The target is translation elongation factor 2 (EF-2/EF-G) from Actinomycetes, a protein that moves the ribosome along its message. The sequence used here may cover just one domain.

Target sequence: MREAAAAAGVNLLEPIDDVTVQVPDDLVGSVMSDLAARRGRVLGTDKADEGRTVVRAEIPEVELTRYAIDLRSLSHGAGTFTRQFARYEPMPESAAARVRRSA

The site spans a helix, neighbouring strands and loops, and the binder is a nanobody with three binding loops, CDR1 to CDR3.

Starting nanobody: QVQLQESGGGLEQPGGSLRLSCATSGVNISIIFVGWYRQAPGKQRELVATFFPEGPPYYADFVEGRFTISRDNAKNTVYLQMNGLRPEDTAVYYCHALVYDLAERKYKEYWGQGTQVTVSS

Folding the sequences together gives this model.
Amino acid sequence: MREAAAAAGVNLLEPIDDVTVQVPDDLVGSVMSDLAARRGRVLGTDKADEGRTVVRAEIPEVELTRYAIDLRSLSHGAGTFTRQFARYEPMPESAAARVRRSA
Amino acid sequence: QVQLQESGGGLEQPGGSLRLSCATSGVNISIIFVGWYRQAPGKQRELVATFFPEGPPYYADFVEGRFTISRDNAKNTVYLQMNGLRPEDTAVYYCHALVYDLAERKYKEYWGQGTQVTVSS
């Protein structure tokens, strides 16, 4: 039973959002590191208005639960972001197994 | 284990050039964030340039077209070609990587030991 569930471990889906984060230029590195630590895939950057940069990423929705608060802390209130559902993706096996054991 | 080793720093005159190298092991540099930060005395560490897993690299505005990041995937080495050096570029330059850890399901940060770049005033 447990071996069969582990072998089938990609049967749970999680929503992935497209995210843009706009911050002052000197915070781009901090934002990228924070997004990457949230299982984010940073896709690139674009120049925004003077002195500001937009960081584009794809991130599991669960990792964005506290992001508005965390971004304000990281950016001292200067950062803003948008999010939009993009697609579902299979949960990685260890996360799916953890959900099944906890449920 | 991921390891990053910088080399190529030194003393230069204004307008001079240096090429920094970051030899990597334990990682595939073609699919990670890998790049360069710098830290001047009394200042916070700041991003200079980085590759993303996909797409073109990022350069900080202060680079002003003077530095070029590149990589040789066969040698697992990342470079920073620094031209038009200024006294303001004086800093310790660090190689930096974000590498995906499958067991923890997130990127982990790795830093080299740094290489000193000094541009005389």

Numbering runs sequentially along each chain, without an antibody scheme. At the start, binder Phe33, Phe52 and Tyr58 lie against a patch around target Val28, Met32 and Val42, while CDR3 reaches target Ala36 and Pro92.

Every structure and binding outcome here comes from computation, and nothing has been measured. Each mutant is built on and compared with the baseline, the best design so far. All edits are in the binder.

## Mutant 1

Q: What happens with arginine in place of Glu54 (CDR2), phenylalanine in place of Tyr100 and serine in place of Ala103 (both CDR3)?

A: The mutant ranks lower, and the starting design remains the baseline. Glu54 grazes target Leu43, Tyr100 grazes target Arg39, and Ala103 has no lasting contact. With a charge reversed, one hydroxyl removed and another added, the model finds no reliable pose, and the edits cannot be judged separately.

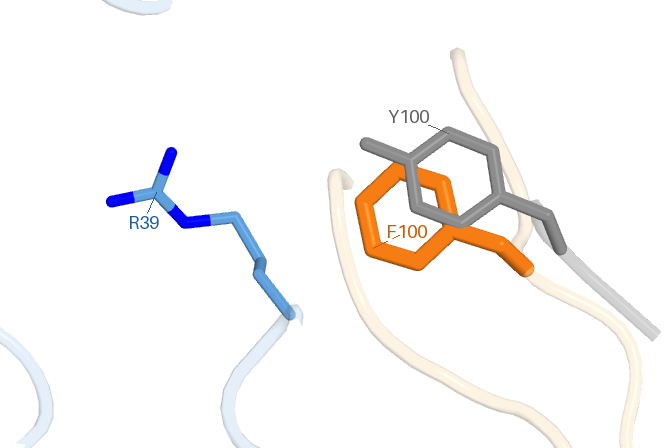
Phenylalanine in place of Tyr100, overlaid on the baseline pose near target Arg39, with the old side chain gray, the new one orange and target residues blue. The close-ups each come from a single predicted structure, whose polar contacts are dashed; only those that persist from model to model count as bonds in the text.

## Mutant 2

Q: How does arginine in place of Glu54 fare alone?

A: It is predicted to weaken binding and is dropped. Glancing contact with target Leu43 gives way to an uncertain pose. Since target Arg41 is nearby, a positive side chain may be repelled where a negative one is welcome.

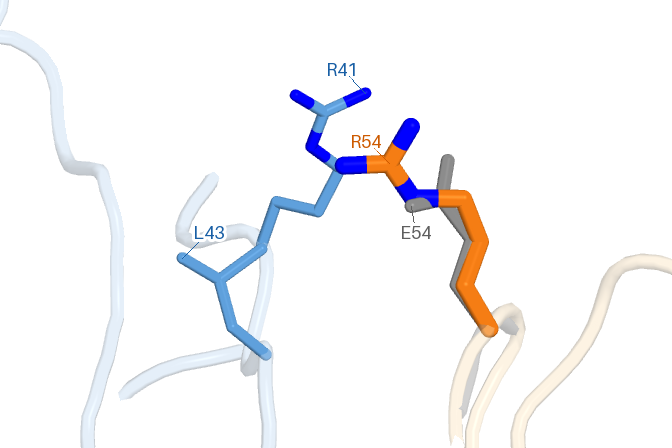
Arginine in place of Glu54, overlaid on the baseline pose with target Arg41 and Leu43.

## Mutant 3

Q: What does glutamine in place of Leu98, in CDR3, do?

A: Predicted affinity is lower, so leucine stays. It only brushes Ala36 on the target helix, yet with glutamine the model cannot place the binder reliably. A polar amide may be a poor partner for alanine's methyl group.

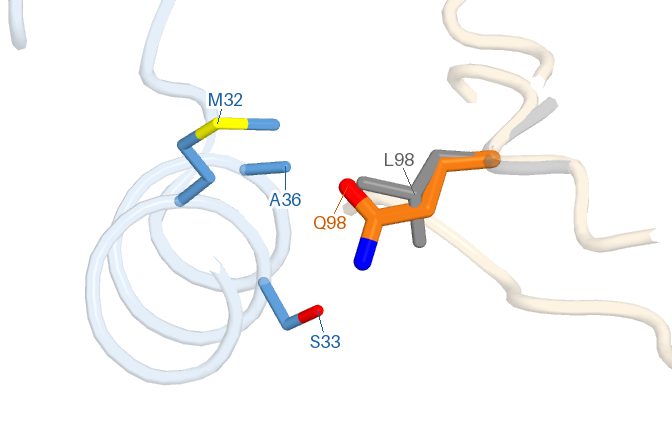
Glutamine in place of Leu98, overlaid on the baseline pose with target Met32, Ser33 and Ala36.

## Mutant 4

Q: What follows from leucine in place of Phe52 (CDR2), histidine in place of Arg105 and methionine in place of Glu109 (both CDR3)?

A: This mutant is less likely to bind, by the model, and is set aside. Phe52 covers target Met32, Gly44 and Thr45, Arg105 rests on target Pro92, and Glu109 holds no steady contact. Shortening both contacting side chains might cost packing, but no dependable pose emerges to show it.

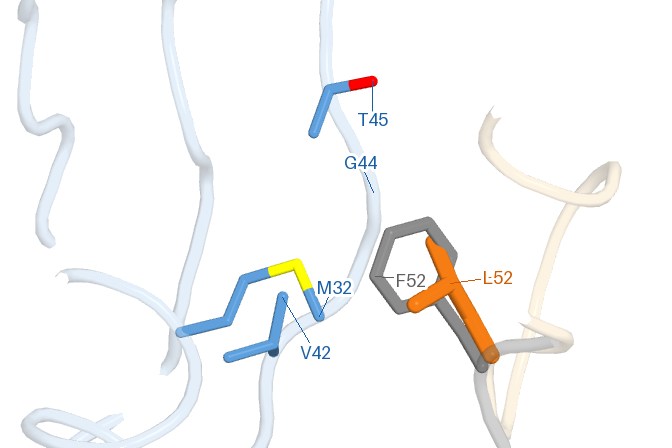
Leucine in place of Phe52, overlaid on the baseline pose with target Met32, Val42, Gly44 and Thr45.

## Mutant 5

Q: What about aspartate in place of Glu54, tyrosine in place of Leu98 and aspartate in place of Tyr100?

A: The combination is predicted to be deleterious and is not kept. The original residues lightly touch target Leu43, Ala36 and Arg39, respectively, and the mutant's pose is unresolved. Aspartate might seem a natural partner for Arg39, but any benefit could be outweighed by losing the ring or by the other edits.

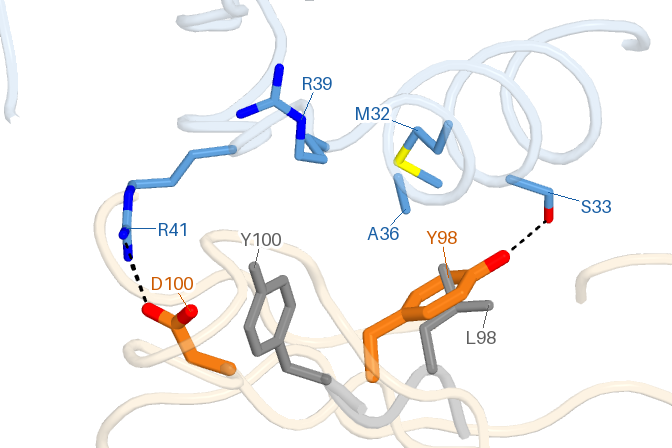
Tyrosine in place of Leu98 and aspartate in place of Tyr100, with target Met32, Ala36, Arg39 and Arg41.

## Mutant 6

Q: How does the binder fare with leucine in place of Phe52, valine in place of Leu98 and aspartate in place of Glu109?

A: It ranks lower, leaving the baseline unchanged. Each edit keeps the broad chemistry but shrinks the side chain. Reach toward target Met32 from position 52, or Ala36 from position 98, may suffer, though the pose is too uncertain to tell.

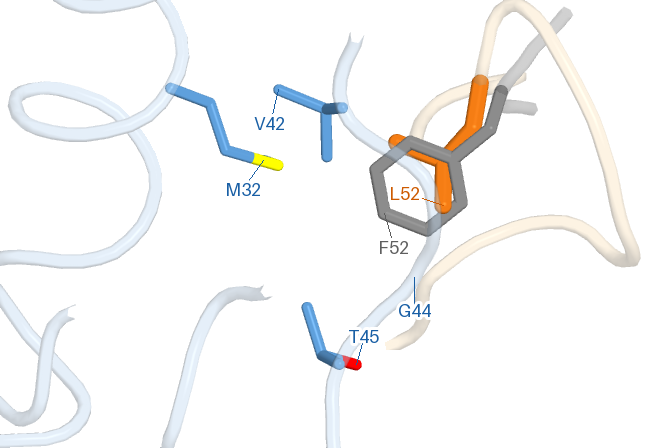
Leucine in place of Phe52, with target Met32, Val42, Gly44 and Thr45.

## Mutant 7

Q: What is the effect of glutamate in place of Tyr58, in CDR2?

A: The edit is predicted to weaken binding, and tyrosine is retained. Its ring lies against target Val28, whereas the mutant has no trustworthy pose. Glutamate probably suits that nonpolar contact poorly, and it may also be repelled by nearby target Asp25.

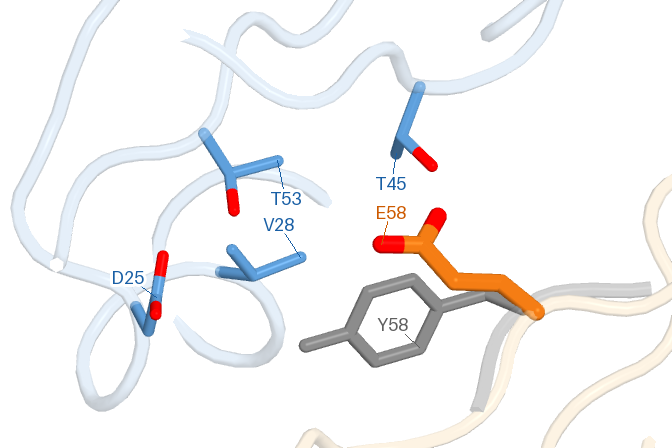
Glutamate in place of Tyr58, overlaid on the baseline pose with target Asp25, Val28, Thr45 and Thr53.

## Mutant 8

Q: What comes of aspartate in place of Glu54, phenylalanine in place of Tyr107 (CDR3) and glutamine in place of Glu109?

A: Predicted affinity is lower, and none is carried forward. Of these residues, only Tyr107 sits firmly on the target, at Ala36. Phenylalanine preserves its ring, yet the model settles on no clear pose. The contacts do not identify a cause.

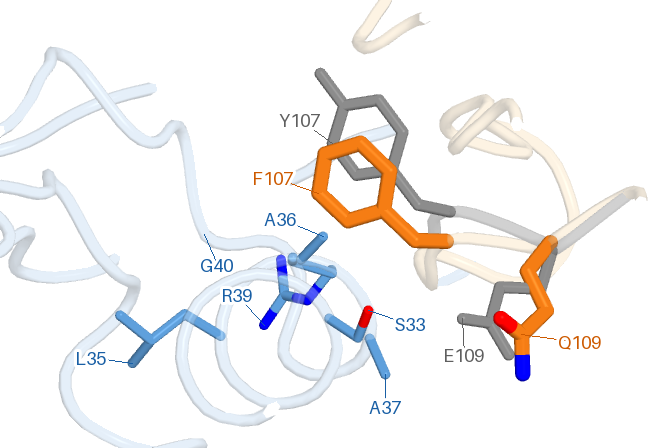
Phenylalanine in place of Tyr107 and glutamine in place of Glu109, overlaid on the baseline pose with target Ser33, Ala36, Arg39 and Gly40.

## Mutant 9

Q: What does glutamine in place of Glu109 do alone?

A: The mutant ranks lower and is discarded. Glu109 has no stable target contact, but neutralizing it leaves the pose in doubt. The contacts do not explain this.

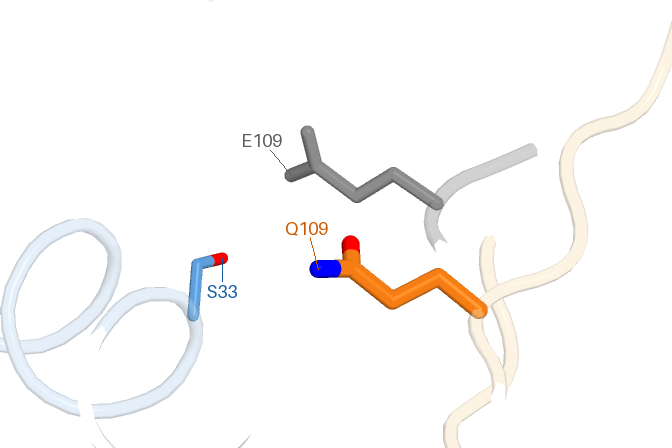
Glutamine in place of Glu109, with target Ser33.

## Mutant 10

Q: And glycine in place of Glu109?

A: It is predicted to be deleterious, so glutamate stays. The model offers no convincing pose, although there is no steady contact to lose. Given the glutamine result, glutamate may act indirectly, through its charge or the shape of CDR3.

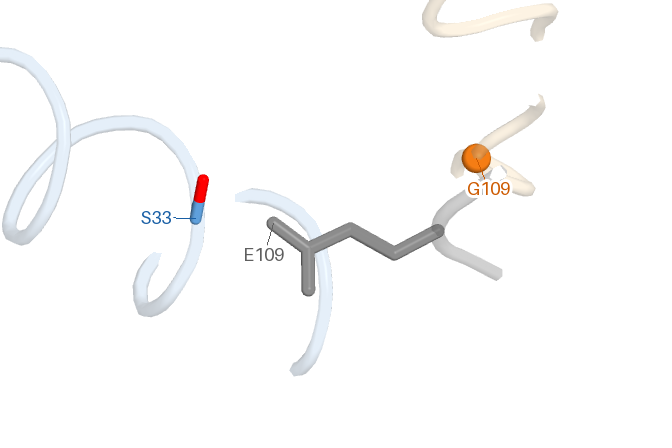
Glycine in place of Glu109, with target Ser33.

## Mutant 11

Q: What happens with aspartate in place of Glu54, arginine in place of Tyr58 and asparagine in place of Arg105?

A: By the model, the mutant is less likely to bind, and the baseline stands. The ring against target Val28 and the long side chain against target Pro92 are both replaced, and the acid near target Leu43 is shortened. With no reliable pose, any of these could be responsible.

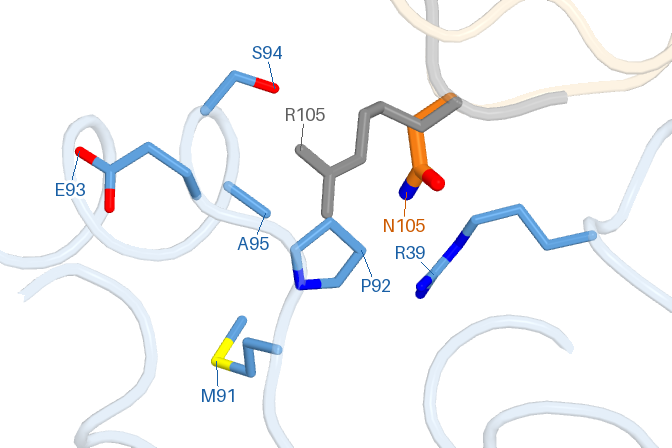
Asparagine in place of Arg105, overlaid on the baseline pose with target Arg39, Pro92 and Ser94.

## Mutant 12

Q: What follows from threonine in place of Glu104, glutamate in place of Lys106 and serine in place of Tyr107, all in CDR3?

A: Together they are predicted to strengthen binding, and this mutant becomes the baseline. Thr104 rests on target Pro92, where Glu104 had no steady contact. Position 106 trades a light touch on target Arg39 for one on Ser94, and Ser107 only skims target Ala36 and Gly40.

The unedited binder Arg105 now lies against target Ile16 and Pro60 and forms a salt bridge with target Glu58. Removing a bulky ring and a positive charge near target Arg39 may let the loop reseat, but no edit is isolated.

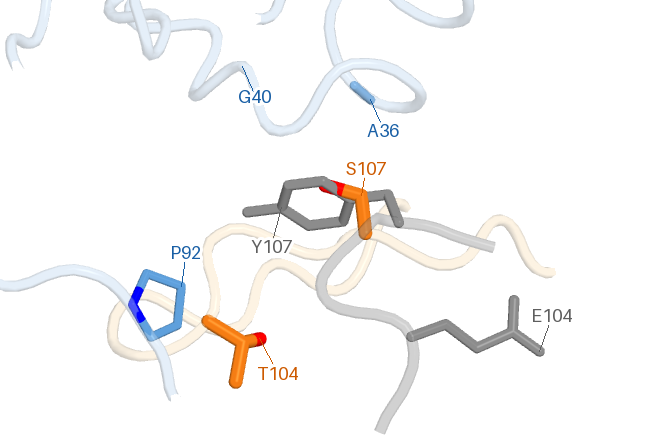
Serine in place of Tyr107 and threonine in place of Glu104, with target Ala36, Gly40 and Pro92.

## Mutant 13

Q: What about aspartate in place of Ser30 (CDR1), phenylalanine in place of Tyr100 and serine in place of Ala103?

A: Predicted affinity is higher, and all three join the baseline. Position 30 still has no lasting contact, and position 103 still grazes target Pro92. Phe100 lies on target Gly40 and Arg41, as tyrosine does in the previous baseline, so the hydroxyl seems dispensable. Binder Arg105 gains a hydrogen bond to the backbone of target Arg39, perhaps through a small loop adjustment.

The credit cannot be divided. The two CDR3 edits also appear in mutant 1, but on another baseline and with Arg54, which ranks lower by itself.

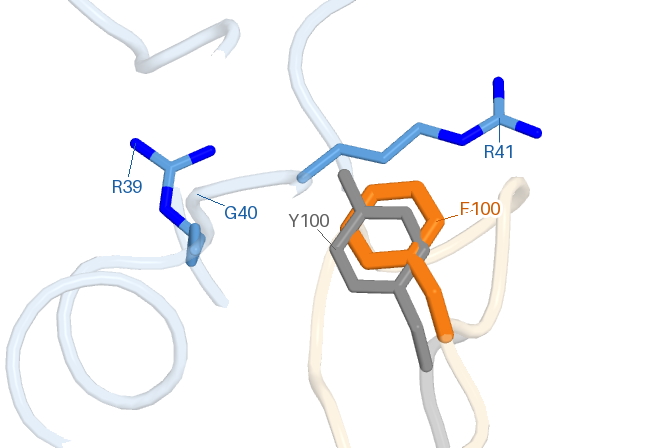
Phenylalanine in place of Tyr100, with target Arg39, Gly40 and Arg41.

## Mutant 14

Q: What does histidine in place of Phe33, in CDR1, do?

A: It is predicted to be beneficial and enters the baseline. Histidine keeps phenylalanine's packing against target Met32 and Val42 and adds a hydrogen bond to the Val42 backbone. The likely advantage is a ring that both covers nonpolar surface and offers a nitrogen to the strand's polar backbone.

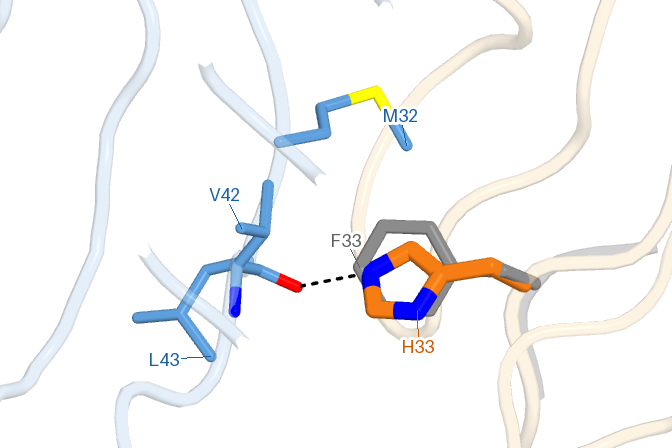
Histidine in place of Phe33, with target Met32, Val42 and Leu43.

## Mutant 15

Q: How does methionine in place of Phe52 fare?

A: The mutant ranks higher and becomes the baseline. Phe52 at this stage touches target Met32 and the stretch from Val42 to Thr45, while methionine keeps only Met32 and Gly44. The lost contacts do not explain the gain. A flexible, unbranched side chain may fit more easily than a rigid ring. Branched leucine appears only alongside other edits, so its own effect is unknown.

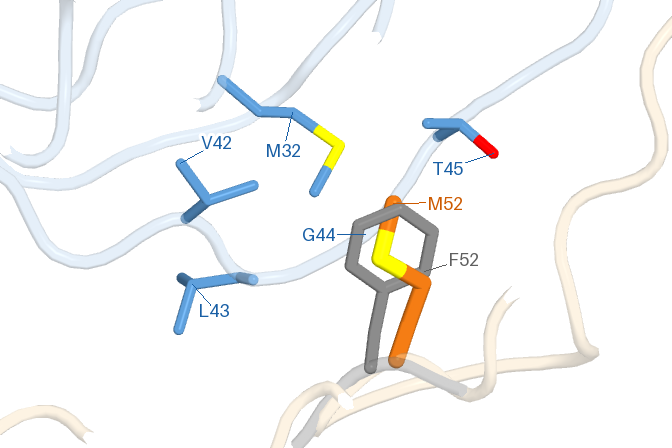
Methionine in place of Phe52, with target Met32 and Val42 through Thr45.

## Mutant 16

Q: What comes of asparagine in place of His33, tyrosine in place of Phe100 and glutamate in place of Ser107?

A: Predicted affinity is far lower, and the edits are dropped. No reliable pose remains. Asparagine can form hydrogen bonds but lacks the ring that covers target Met32 and Val42. Tyrosine restores a hydroxyl near target Gly40 and Arg41, and glutamate brings size and charge where Ser107 now nestles against target Ala36. The first and last look most disruptive, though that is an inference.

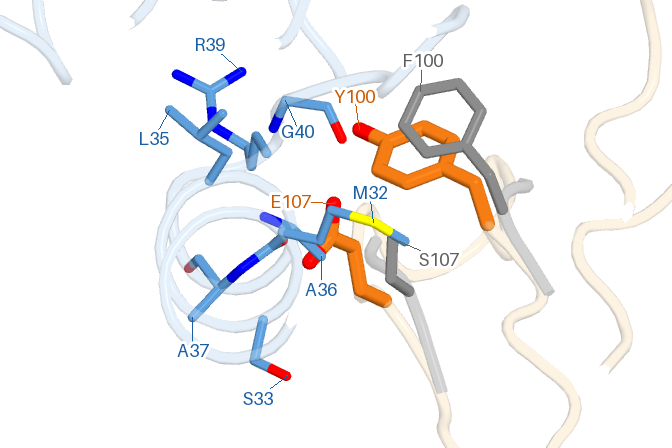
Tyrosine in place of Phe100 and glutamate in place of Ser107, overlaid on the baseline pose with target Met32, Ala36, Arg39 and Gly40.

## Mutant 17

Q: What does arginine in place of Glu54 do on the present baseline?

A: It is predicted to weaken binding greatly, so glutamate stays. Glu54 now packs against target Leu43, shares a backbone-to-backbone hydrogen bond with it, and forms a salt bridge with target Arg56. Arginine keeps only the backbone bond. Losing the packing and the charge pairing probably explains the drop, in keeping with mutant 2.

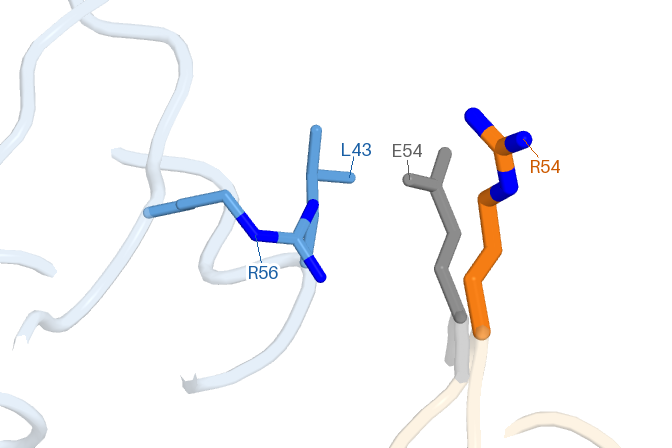
Arginine in place of Glu54, with target Leu43 and Arg56.

## Mutant 18

Q: What happens with phenylalanine in place of His33, arginine in place of Glu54 and glycine in place of Ser107?

A: The mutant ranks far lower and is not kept. Its pose is uncertain, but the edits remove the groups that bond to the target's Val42 backbone, pair with its Arg56 and rest on its Ala36. Arg54 alone already causes a large predicted loss, so glycine's own effect cannot be read.

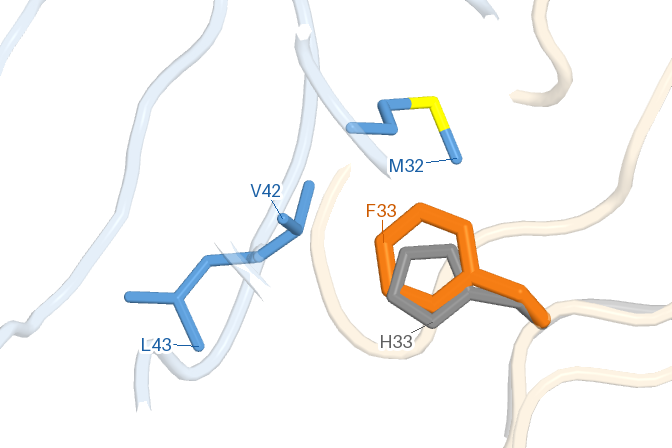
Phenylalanine in place of His33, overlaid on the baseline pose with target Met32, Val42 and Leu43.

## The overall best

Mutant 15 ranks highest, far above the start, and its interface is predicted with confidence. It carries Asp30, His33, Met52, Phe100, Ser103, Thr104, Glu106 and Ser107.

Final nanobody: QVQLQESGGGLEQPGGSLRLSCATSGVNIDIIHVGWYRQAPGKQRELVATFMPEGPPYYADFVEGRFTISRDNAKNTVYLQMNGLRPEDTAVYYCHALVFDLSTRESKEYWGQGTQVTVSS

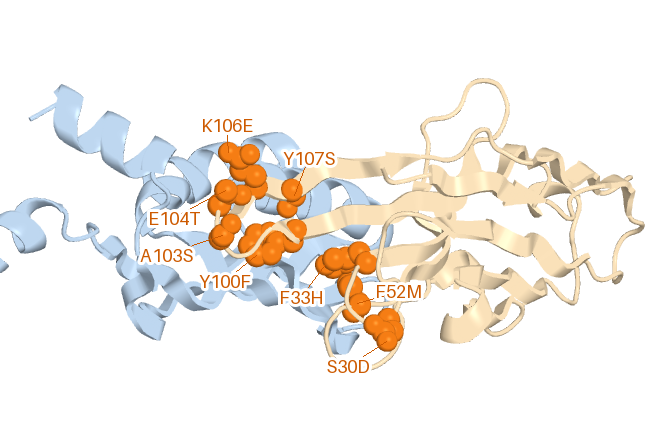
The whole final complex, with the target pale blue, the binder pale orange and side chains that differ from the start as orange spheres.

## What this target wants

Around target Met32, the predictions favor histidine at binder position 33, which packs while bonding to the target's Val42 backbone, and methionine at 52. Binder Glu54 supplies a negative partner for target Arg56. Binder Tyr58 covers target Val28, Thr45 and Thr53 and bonds to the Asp25 backbone. The unedited framework adds binder Leu47 against target Gly29 and binder Asp61 paired with target Lys47, although Asp61 also sits near the like-charged target Asp25.

In CDR3, the predictions favor nonpolar Leu98 and small Ser107 against target Ala36, and an aromatic ring at 100 over target Gly40 and Arg41. Binder Arg105 forms salt bridges with target Glu58 and Glu89, along with packing and backbone hydrogen bonds, despite nearby target Arg87. Support for the choices at 100, 105 and 107 comes from contacts and combined edits only.

The predictions argue most clearly against arginine at binder position 54, and also against glutamate at 58, glutamine at 98, and glutamine or glycine at 109.